# Swapping residues in a minibinder for a DUF1289 domain-containing protein

Target, a DUF1289 domain-containing protein from Gammaproteobacteria: MNDESNSACRGRDERPLSPCVLICTLDEDRICLGCGRSLEQISRWALLDKDEQWAIVDQLSATAAAD

Starting binder: PPSKRERRKRILREEIERHREDIEEFREAVERGDAERIARTLKKIAEKLPVHDPELDQILAEAEAMGEKERERYLRKNGRHMMENHDKLIAAVQ

Modelled complex:
């Protein structure tokens, strides 16, 4: 039985899982010290489409790797 | 004066300790797969955070709209992911 998720480079058909780390403390620039999202990104997360959410997840992953 | 990185780590360590008991209750609920307890402990964490995160409210609301099997699977999946995020944070601020 073929896995449809592997056949078409469609790994992002669904919204990403939350980047929340259960600690939401902001720095002076209103960036969450835990997850790295801005207050605006956190507040608007549910309003974003999935492409926008994945872009944020990718940004967070790239920033973490660079650290 | 300490660097921004060291100040960030100190602040995060203090916040992690402040919420330790609530986070451990949530972790145990996720490990057991107890949907009602997962939802209850997540709501308690969300209410105590200094920044309102509407995504947590959305997860709880969506779970309530599901049947029992789907609710358990949904809450467990999200809970495991958030605990993985939290544990990575703990490791990063050692």
């Amino acid at each position: 039985m073929n896995d449809e998720s592997n056949s078409a480079c469609r790994g992002r058909d669904e919204r990403p899982l939350s980047p929340c780390v259960l600690i939401c403390t902001l720095d002076e620039d209103r960036i969450c010290l835990g997850c790295g999202r801005s207050l605006e990104q956190i507040s608007r997360w549910a309003l974003l489409d999935k492409d926008e959410q994945w872009a944020i997840v990718d940004q967070l992953s790239a920033t973490a790797a660079a650290d | 004066p300490p660097s921004k990185r060291e100040r960030r780590k100190r602040i995060l360590r203090e916040e992690i300790e402040r919420h330790r008991e609530d986070i451990e209750e949530f972790r145990e609920a996720v490990e057991r797969g107890d949907a009602e307890r997962i939802a209850r402990t997540l709501k308690k964490i969300a209410e105590k955070l200094p920044v309102h995160d509407p995504e947590l409210d959305q997860i709880l609301a969506e779970a309530e709209a599901m049947g029992e099997k789907e609710r358990e699977r949904y809450l467990r999946k999200n809970g495991r992911h958030m605990m993985e995020n939290h544990d990575k944070l703990i490791a990063a601020v050692q």

All structures and binding effects described here were computed, not measured.

## L12S and L56V

Binder Leu12, in helix 1, lay against target Leu33, and binder Leu56, in helix 3, against target Cys20. The predicted interaction suffered when both were swapped. Neither Ser12 nor Val56 held a steady contact, probably because they were too short to reach those hydrophobic partners. The starting design remained the baseline.

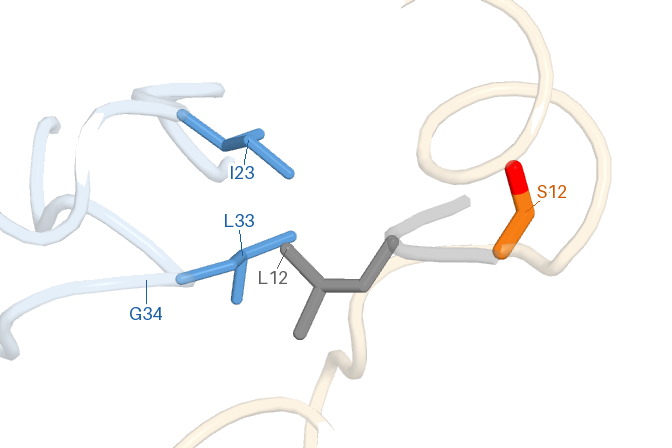
L12S near target Ile23, Leu33 and Gly34, with the old side chain gray, the new one orange and target residues blue. Here and below, any dashes link polar atoms that lie close in one sampled model; the description keeps to bonds found in a majority of the models.

## T41S and K77R

Binder Thr41, in helix 2, had no steady partner, while binder Lys77, in helix 4, touched target Leu17. Relative to the baseline, these swaps strengthened the predicted association. Ser41 stayed off the interface, whereas Arg77 kept Leu17 and added a salt bridge to target Glu14. Arginine's long, broad charged end plausibly helped, though it was not tested alone. This mutant became the baseline.

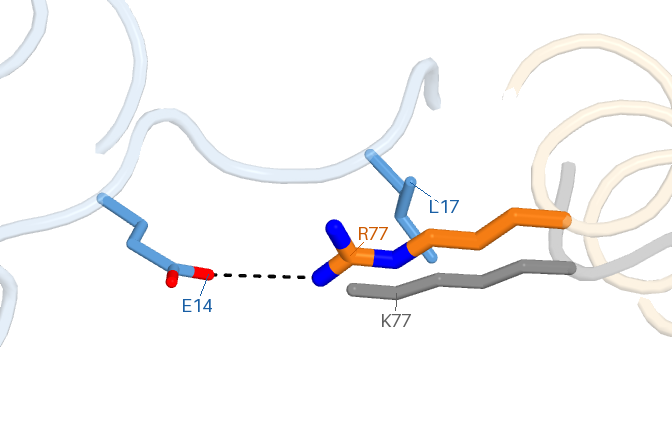
K77R beside target Glu14 and Leu17.

## E55V and H86I

In the binder, Glu55 of helix 3 formed hydrogen bonds with target Ser18 and Trp45 and a salt bridge with target Arg37. His86 of helix 4 hydrogen-bonded to the backbone of target Val21 and touched target Ile23. Judged against the baseline, the pair conferred greatly diminished predicted binding. Val55 still met Ser18 and Trp45, and Ile86 met target Val21 and Leu22, but these hydrocarbon side chains could not supply the polar bonds. That loss likely explained the drop, and both swaps were discarded.

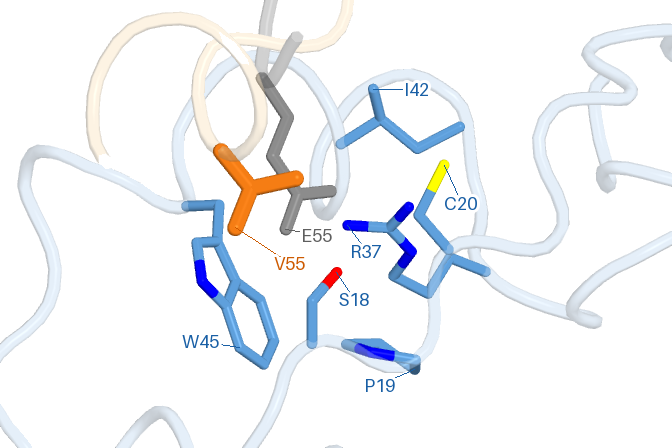
E55V among target Ser18, Pro19, Cys20, Arg37, Ile42 and Trp45.

## R8T and N85L

Binder Arg8, in helix 1, rested on target Leu33 and hydrogen-bonded to its backbone. Binder Asn85, in helix 4, bonded to the backbone of target Ser18 and Cys20 and touched target Val21. The modelled interaction was essentially unaffected by the swaps. Thr8 still touched Leu33, and Leu85 settled against target Pro19 and Val21, so hydrophobic contact may have offset the lost hydrogen bonds. The baseline stood.

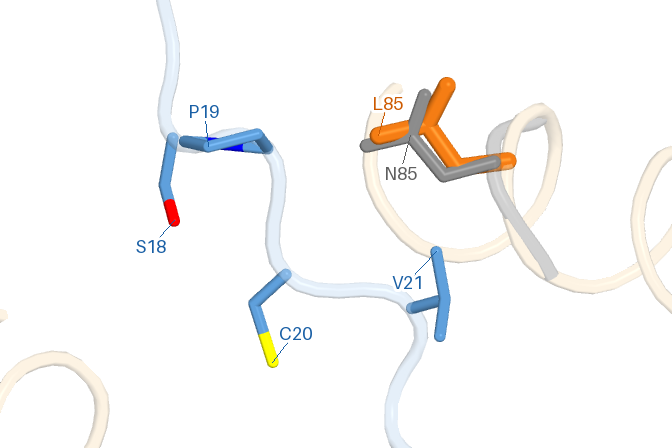
N85L alongside target Ser18, Pro19, Cys20 and Val21.

## L49M and N78H

Leu49, in the binder loop after helix 2, contacted target Cys24, and binder Asn78, in helix 4, only grazed target Leu17. Together the swaps strengthened the computed association. Met49 reached target Leu22 as well as Cys24, and His78 made fuller contact with Leu17. Either the flexible methionine or the larger ring could have improved coverage of these exposed hydrophobic residues. Both were carried forward.

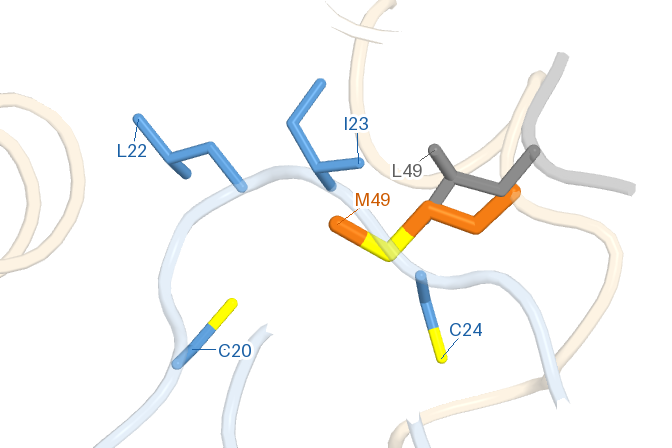
L49M near target Cys20, Leu22, Ile23 and Cys24.

## L12D and F26P

Both positions lay in binder helix 1, with Leu12 against target Leu33 and Phe26 against target Leu22. The mutant conferred far poorer predicted binding than the baseline and was set aside. It could not be placed reliably on the target, so its contacts were unknown. Aspartate puts a charge where a hydrophobic side chain sat, and proline tends to break helices, so either could have been responsible.

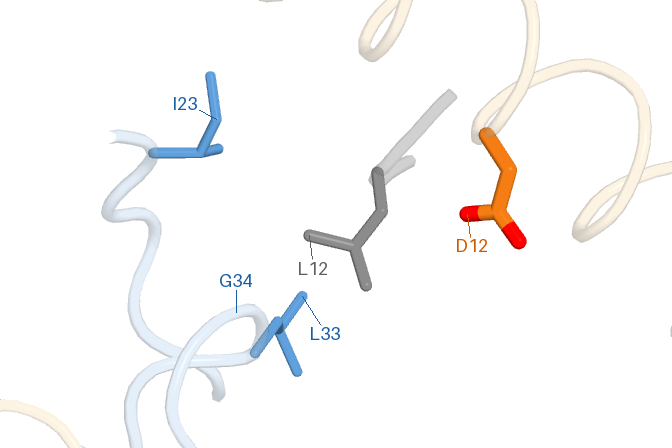
L12D laid onto the earlier design's pose, near target Ile23, Leu33 and Gly34.

## R5L and H86W

Binder Arg5, early in helix 1, formed a salt bridge with target Asp67, while binder His86 bonded to the backbone of target Val21. The predicted interaction suffered badly with these swaps. Leu5 lost the target altogether. Trp86 touched target Ile23 without making the hydrogen bond, and binder His19 and Leu89 lost contact with that isoleucine, perhaps crowded out by the bulky ring. Neither swap was kept.

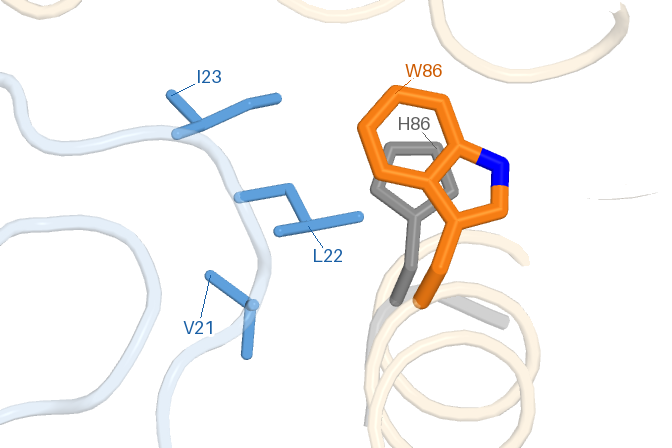
H86W beside target Val21, Leu22 and Ile23.

## P54V and H81V

Binder Pro54, at the start of helix 3, touched target Ser43. Binder His81, in helix 4, touched target Leu17 and bonded to the backbone of target Ser18. Relative to the baseline, the swaps weakened the modelled association and were dropped. The valines kept Ser43 and Leu17, but the Ser18 bond from position 81 disappeared, as did the salt bridge between binder Asp53 and target Arg37. Removing the proline may have loosened the neighboring loop, and valine may have been too small a substitute for histidine.

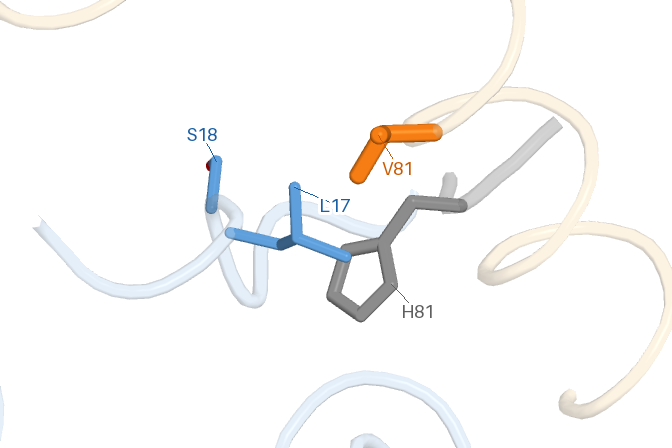
H81V next to target Leu17 and Ser18.

## D53Y and H81M

Binder loop residue Asp53 paired with target Arg37 and touched target Ile42, while binder His81 engaged target Leu17 and Ser18. Judged against the baseline, this mutant conferred diminished predicted binding. Tyr53 found no steady partner, and Met81 retained only Leu17. Binder Glu55 picked up bonds to Arg37 and Ser18, but these apparently did not make up the loss. The baseline was unchanged.

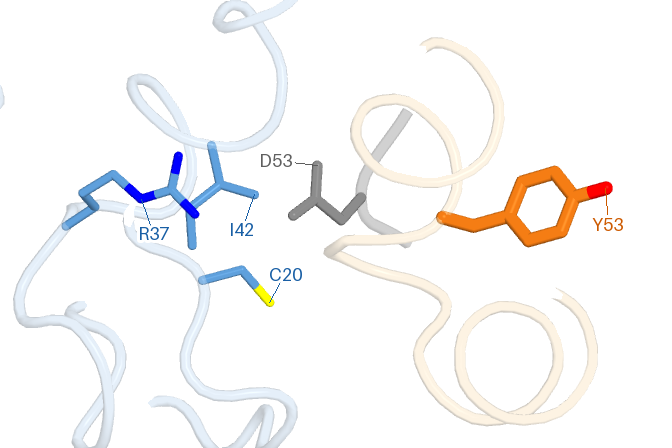
D53Y near target Cys20, Arg37 and Ile42.

## Q58K and K88R

Neither Gln58 in binder helix 3 nor Lys88 in binder helix 4 had a steady target contact. The predicted interaction benefited from the swaps. Lys58 merely brushed target Ala46 and Arg88 remained without a partner, so the contacts did not explain the gain. This mutant became the baseline.

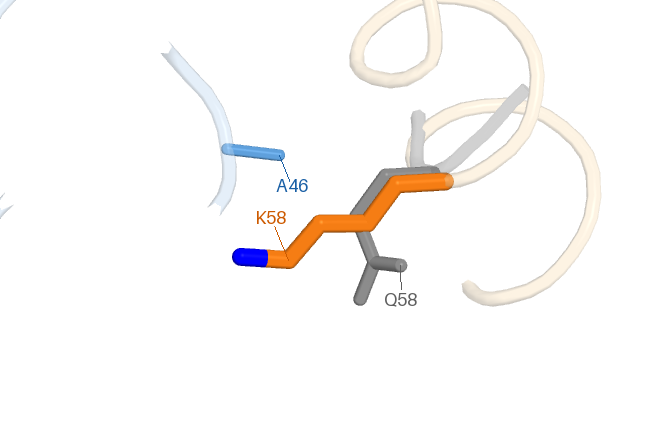
Q58K beside target Ala46.

## R8Y and E15H

In binder helix 1, Arg8 held target Leu33 by contact and a backbone hydrogen bond, and Glu15 lay against target Ile23. The swaps greatly weakened the computed association and were rejected. Tyr8 touched target Asp27 and Leu33 and bonded to target Glu28, while His15 touched target Ile23 and Thr25. Elsewhere, binder Met49 lost target Cys24, and binder Lys58 sat near the like-charged target Arg15. The added contacts may have come at the cost of a poorer overall fit.

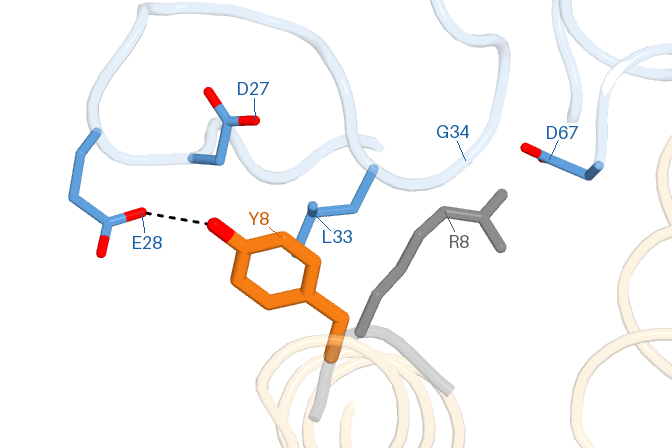
R8Y among target Asp27, Glu28, Leu33, Gly34 and Asp67.

## K4R and L56F

Binder Lys4, in helix 1, had no steady partner, and binder Leu56 touched target Cys20. Judged against the baseline, the pair conferred no clear change in predicted binding. Arg4 stayed clear of the target, and Phe56 preserved the Cys20 contact that valine had lost, suggesting that this site suited a larger hydrophobic side chain. The baseline was retained.

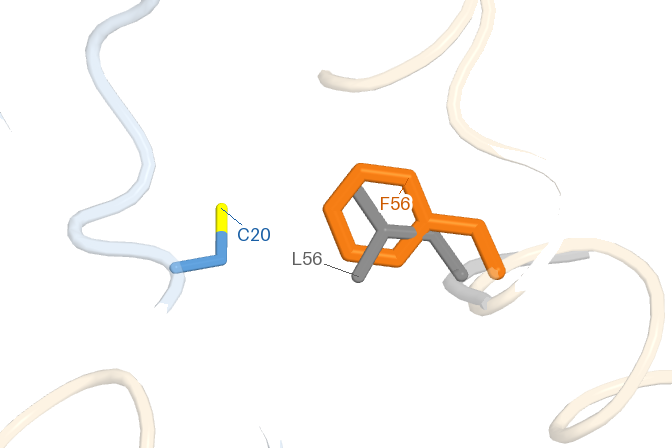
L56F against target Cys20.

## E15M and E55R

Binder Glu15 rested on target Ile23, and binder Glu55 at this stage touched only target Trp45. The modelled interaction suffered severely in this mutant. Met15 and Arg55 kept those same partners, so direct contacts offered little explanation. Charge was a possible cause, since the swaps removed acidic groups and put a positive side chain in the neighborhood of target Arg37. Both were discarded.

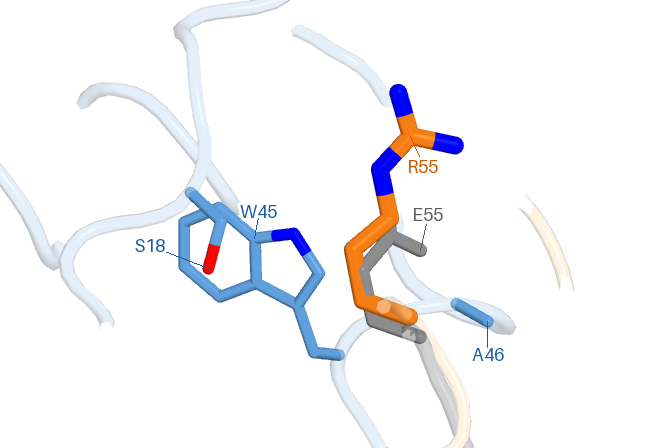
E55R near target Ser18, Trp45 and Ala46.

## I45R and L89F

Binder Ile45, in helix 2, touched target Leu22, and binder Leu89, in helix 4, touched target Val21 and Gly34. Relative to the baseline, the swaps sharply weakened the predicted association. Arg45 bonded to the backbone of Leu22 instead of making hydrophobic contact, and Phe89 extended to target Ile23. Binder Glu15 and His19 lost that isoleucine, and binder Ile11 lost target Leu33. The larger residues may have displaced helix 1, despite its new salt bridges to target Asp27 and Glu28. The baseline stayed.

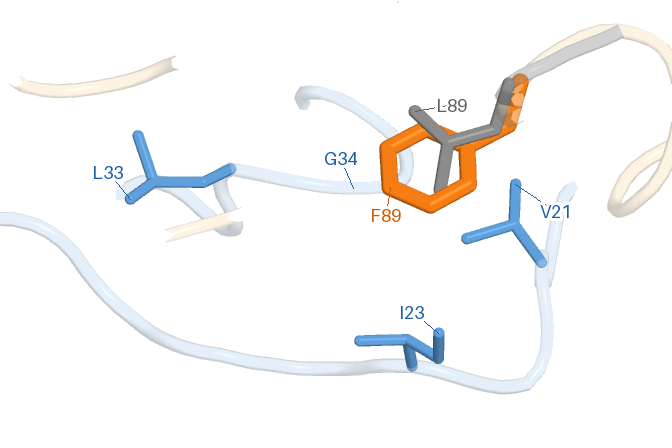
L89F among target Val21, Ile23, Leu33 and Gly34.

## L56T and N85F

Binder Leu56 covered target Cys20, while binder Asn85 bonded to the backbone of target Ser18 and Cys20. This mutant conferred much lower computed binding than the baseline and was not kept. Thr56 lost its contact, as valine had. Phe85 spread across target Leu17, Ser18, Pro19 and Val21 without those hydrogen bonds. Since leucine had been tolerated at 85, the likelier causes were the ring's bulk or the short side chain at 56.

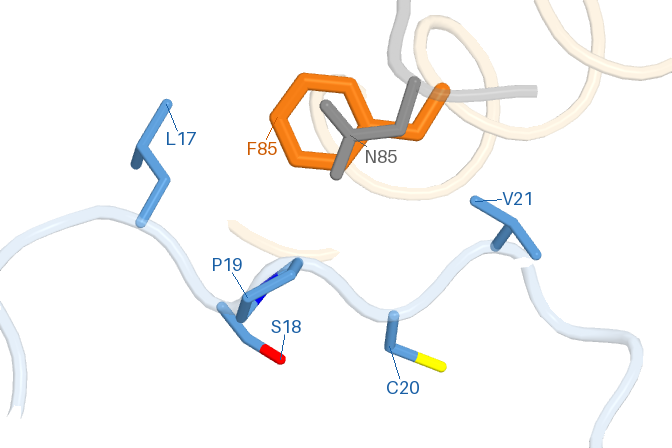
N85F alongside target Leu17, Ser18, Pro19, Cys20 and Val21.

## R8K and A65S

Binder Arg8 touched target Leu33 and bonded to its backbone, whereas binder Ala65, in helix 3, had no steady partner. The predicted interaction was about the same after the swaps. Lys8 kept Leu33 and traded the hydrogen bond for a salt bridge with target Asp27, apparently an even exchange. Ser65 stayed off the interface, and the baseline stood.

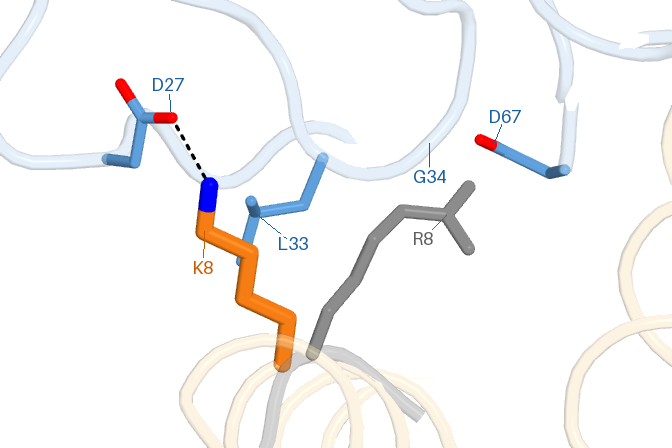
R8K near target Asp27, Leu33, Gly34 and Asp67.

## E15G and L42E

Binder Glu15 lay against target Ile23, and binder Leu42, in helix 2, just skimmed target Leu22. The swaps weakened the modelled association relative to the baseline. Gly15 scarcely reached Ile23, Glu42 had no steady partner, and binder Leu56 lost target Cys20. Glycine can destabilize a helix, and a charge is a poor match for a leucine's surroundings, so either might have contributed. Neither was carried forward.

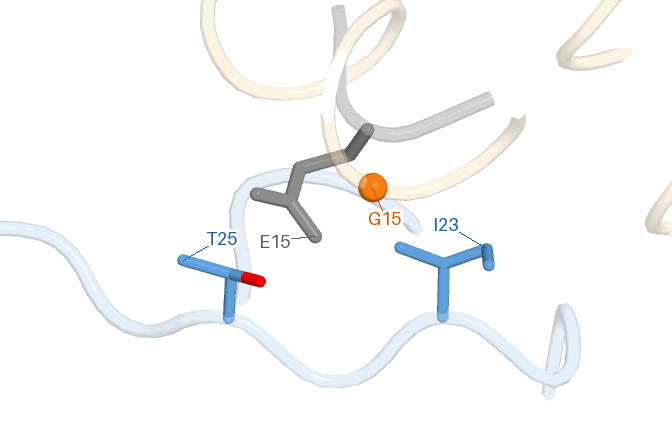
E15G beside target Ile23 and Thr25.

## R8A and H81F

Binder Arg8 and His81 each bonded to the target backbone, at Leu33 and Ser18 respectively, and His81 also touched target Leu17. Judged against the baseline, the swaps conferred no appreciable change in predicted binding. Ala8 still touched Leu33, and Phe81 lay against both Leu17 and Ser18. Both hydrogen bonds therefore seemed dispensable, with a flat ring perhaps replacing histidine better than valine or methionine had. The baseline was kept.

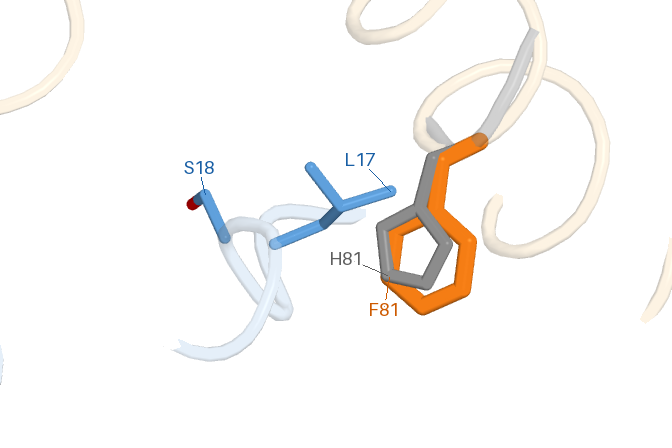
H81F next to target Leu17 and Ser18.

## H19W and L56F

Binder His19, in helix 1, touched target Ile23, and binder Leu56 touched target Cys20. The computed interaction was largely unaffected by these swaps. Trp19 kept Ile23, and Phe56 reached target Leu22 as well as Cys20. Binder Ile45, Pro50 and Met82 lost contacts, however, so the larger rings probably redistributed the packing without improving it. The baseline remained.

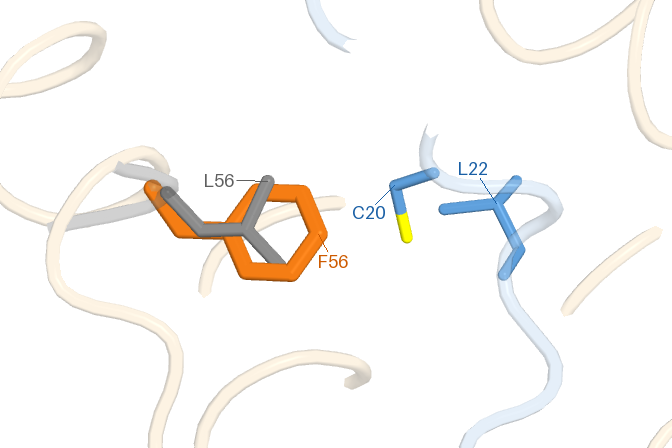
L56F with target Cys20 and Leu22.

## The final design

The best design carried T41S, L49M, Q58K, K77R, N78H and K88R. It was predicted to bind far better than the starting design, with a confidently modelled interface.

Final binder: PPSKRERRKRILREEIERHREDIEEFREAVERGDAERIARSLKKIAEKMPVHDPELDKILAEAEAMGEKERERYLRRHGRHMMENHDRLIAAVQ

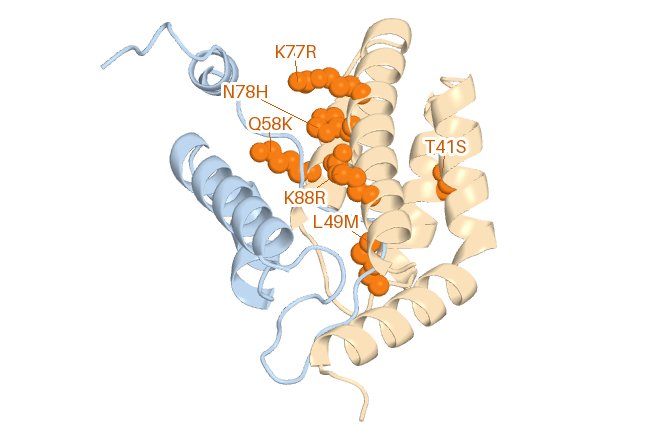
The final complex, with the target pale blue, the binder pale orange and side chains that differ from the start as orange spheres.

## What this target wants from a binder

The predictions favor hydrophobic cover for the target loop from Cys20 to Cys24 and for target Leu33. In the binder, that came largely from Leu12, Phe26, Ile45, Met49, Leu89 and position 56, where leucine or phenylalanine served. They also favor polar partners: binder His86 for the backbone of target Val21, binder Asp53 for target Arg37 and binder Arg77 for target Glu14. Every mutant that replaced binder Glu15 or Glu55 fared worse, so both are worth keeping.

There was more freedom at binder position 8, which accepted alanine, threonine or lysine, while 81 accepted phenylalanine and 85 leucine. The predictions argue against short side chains at binder positions 12 and 56, charges at 12, 42 and 45, proline within helix 1, and large aromatic rings at 53, 85, 86 and 89. Because every swap came with a partner, each of these preferences remains an inference.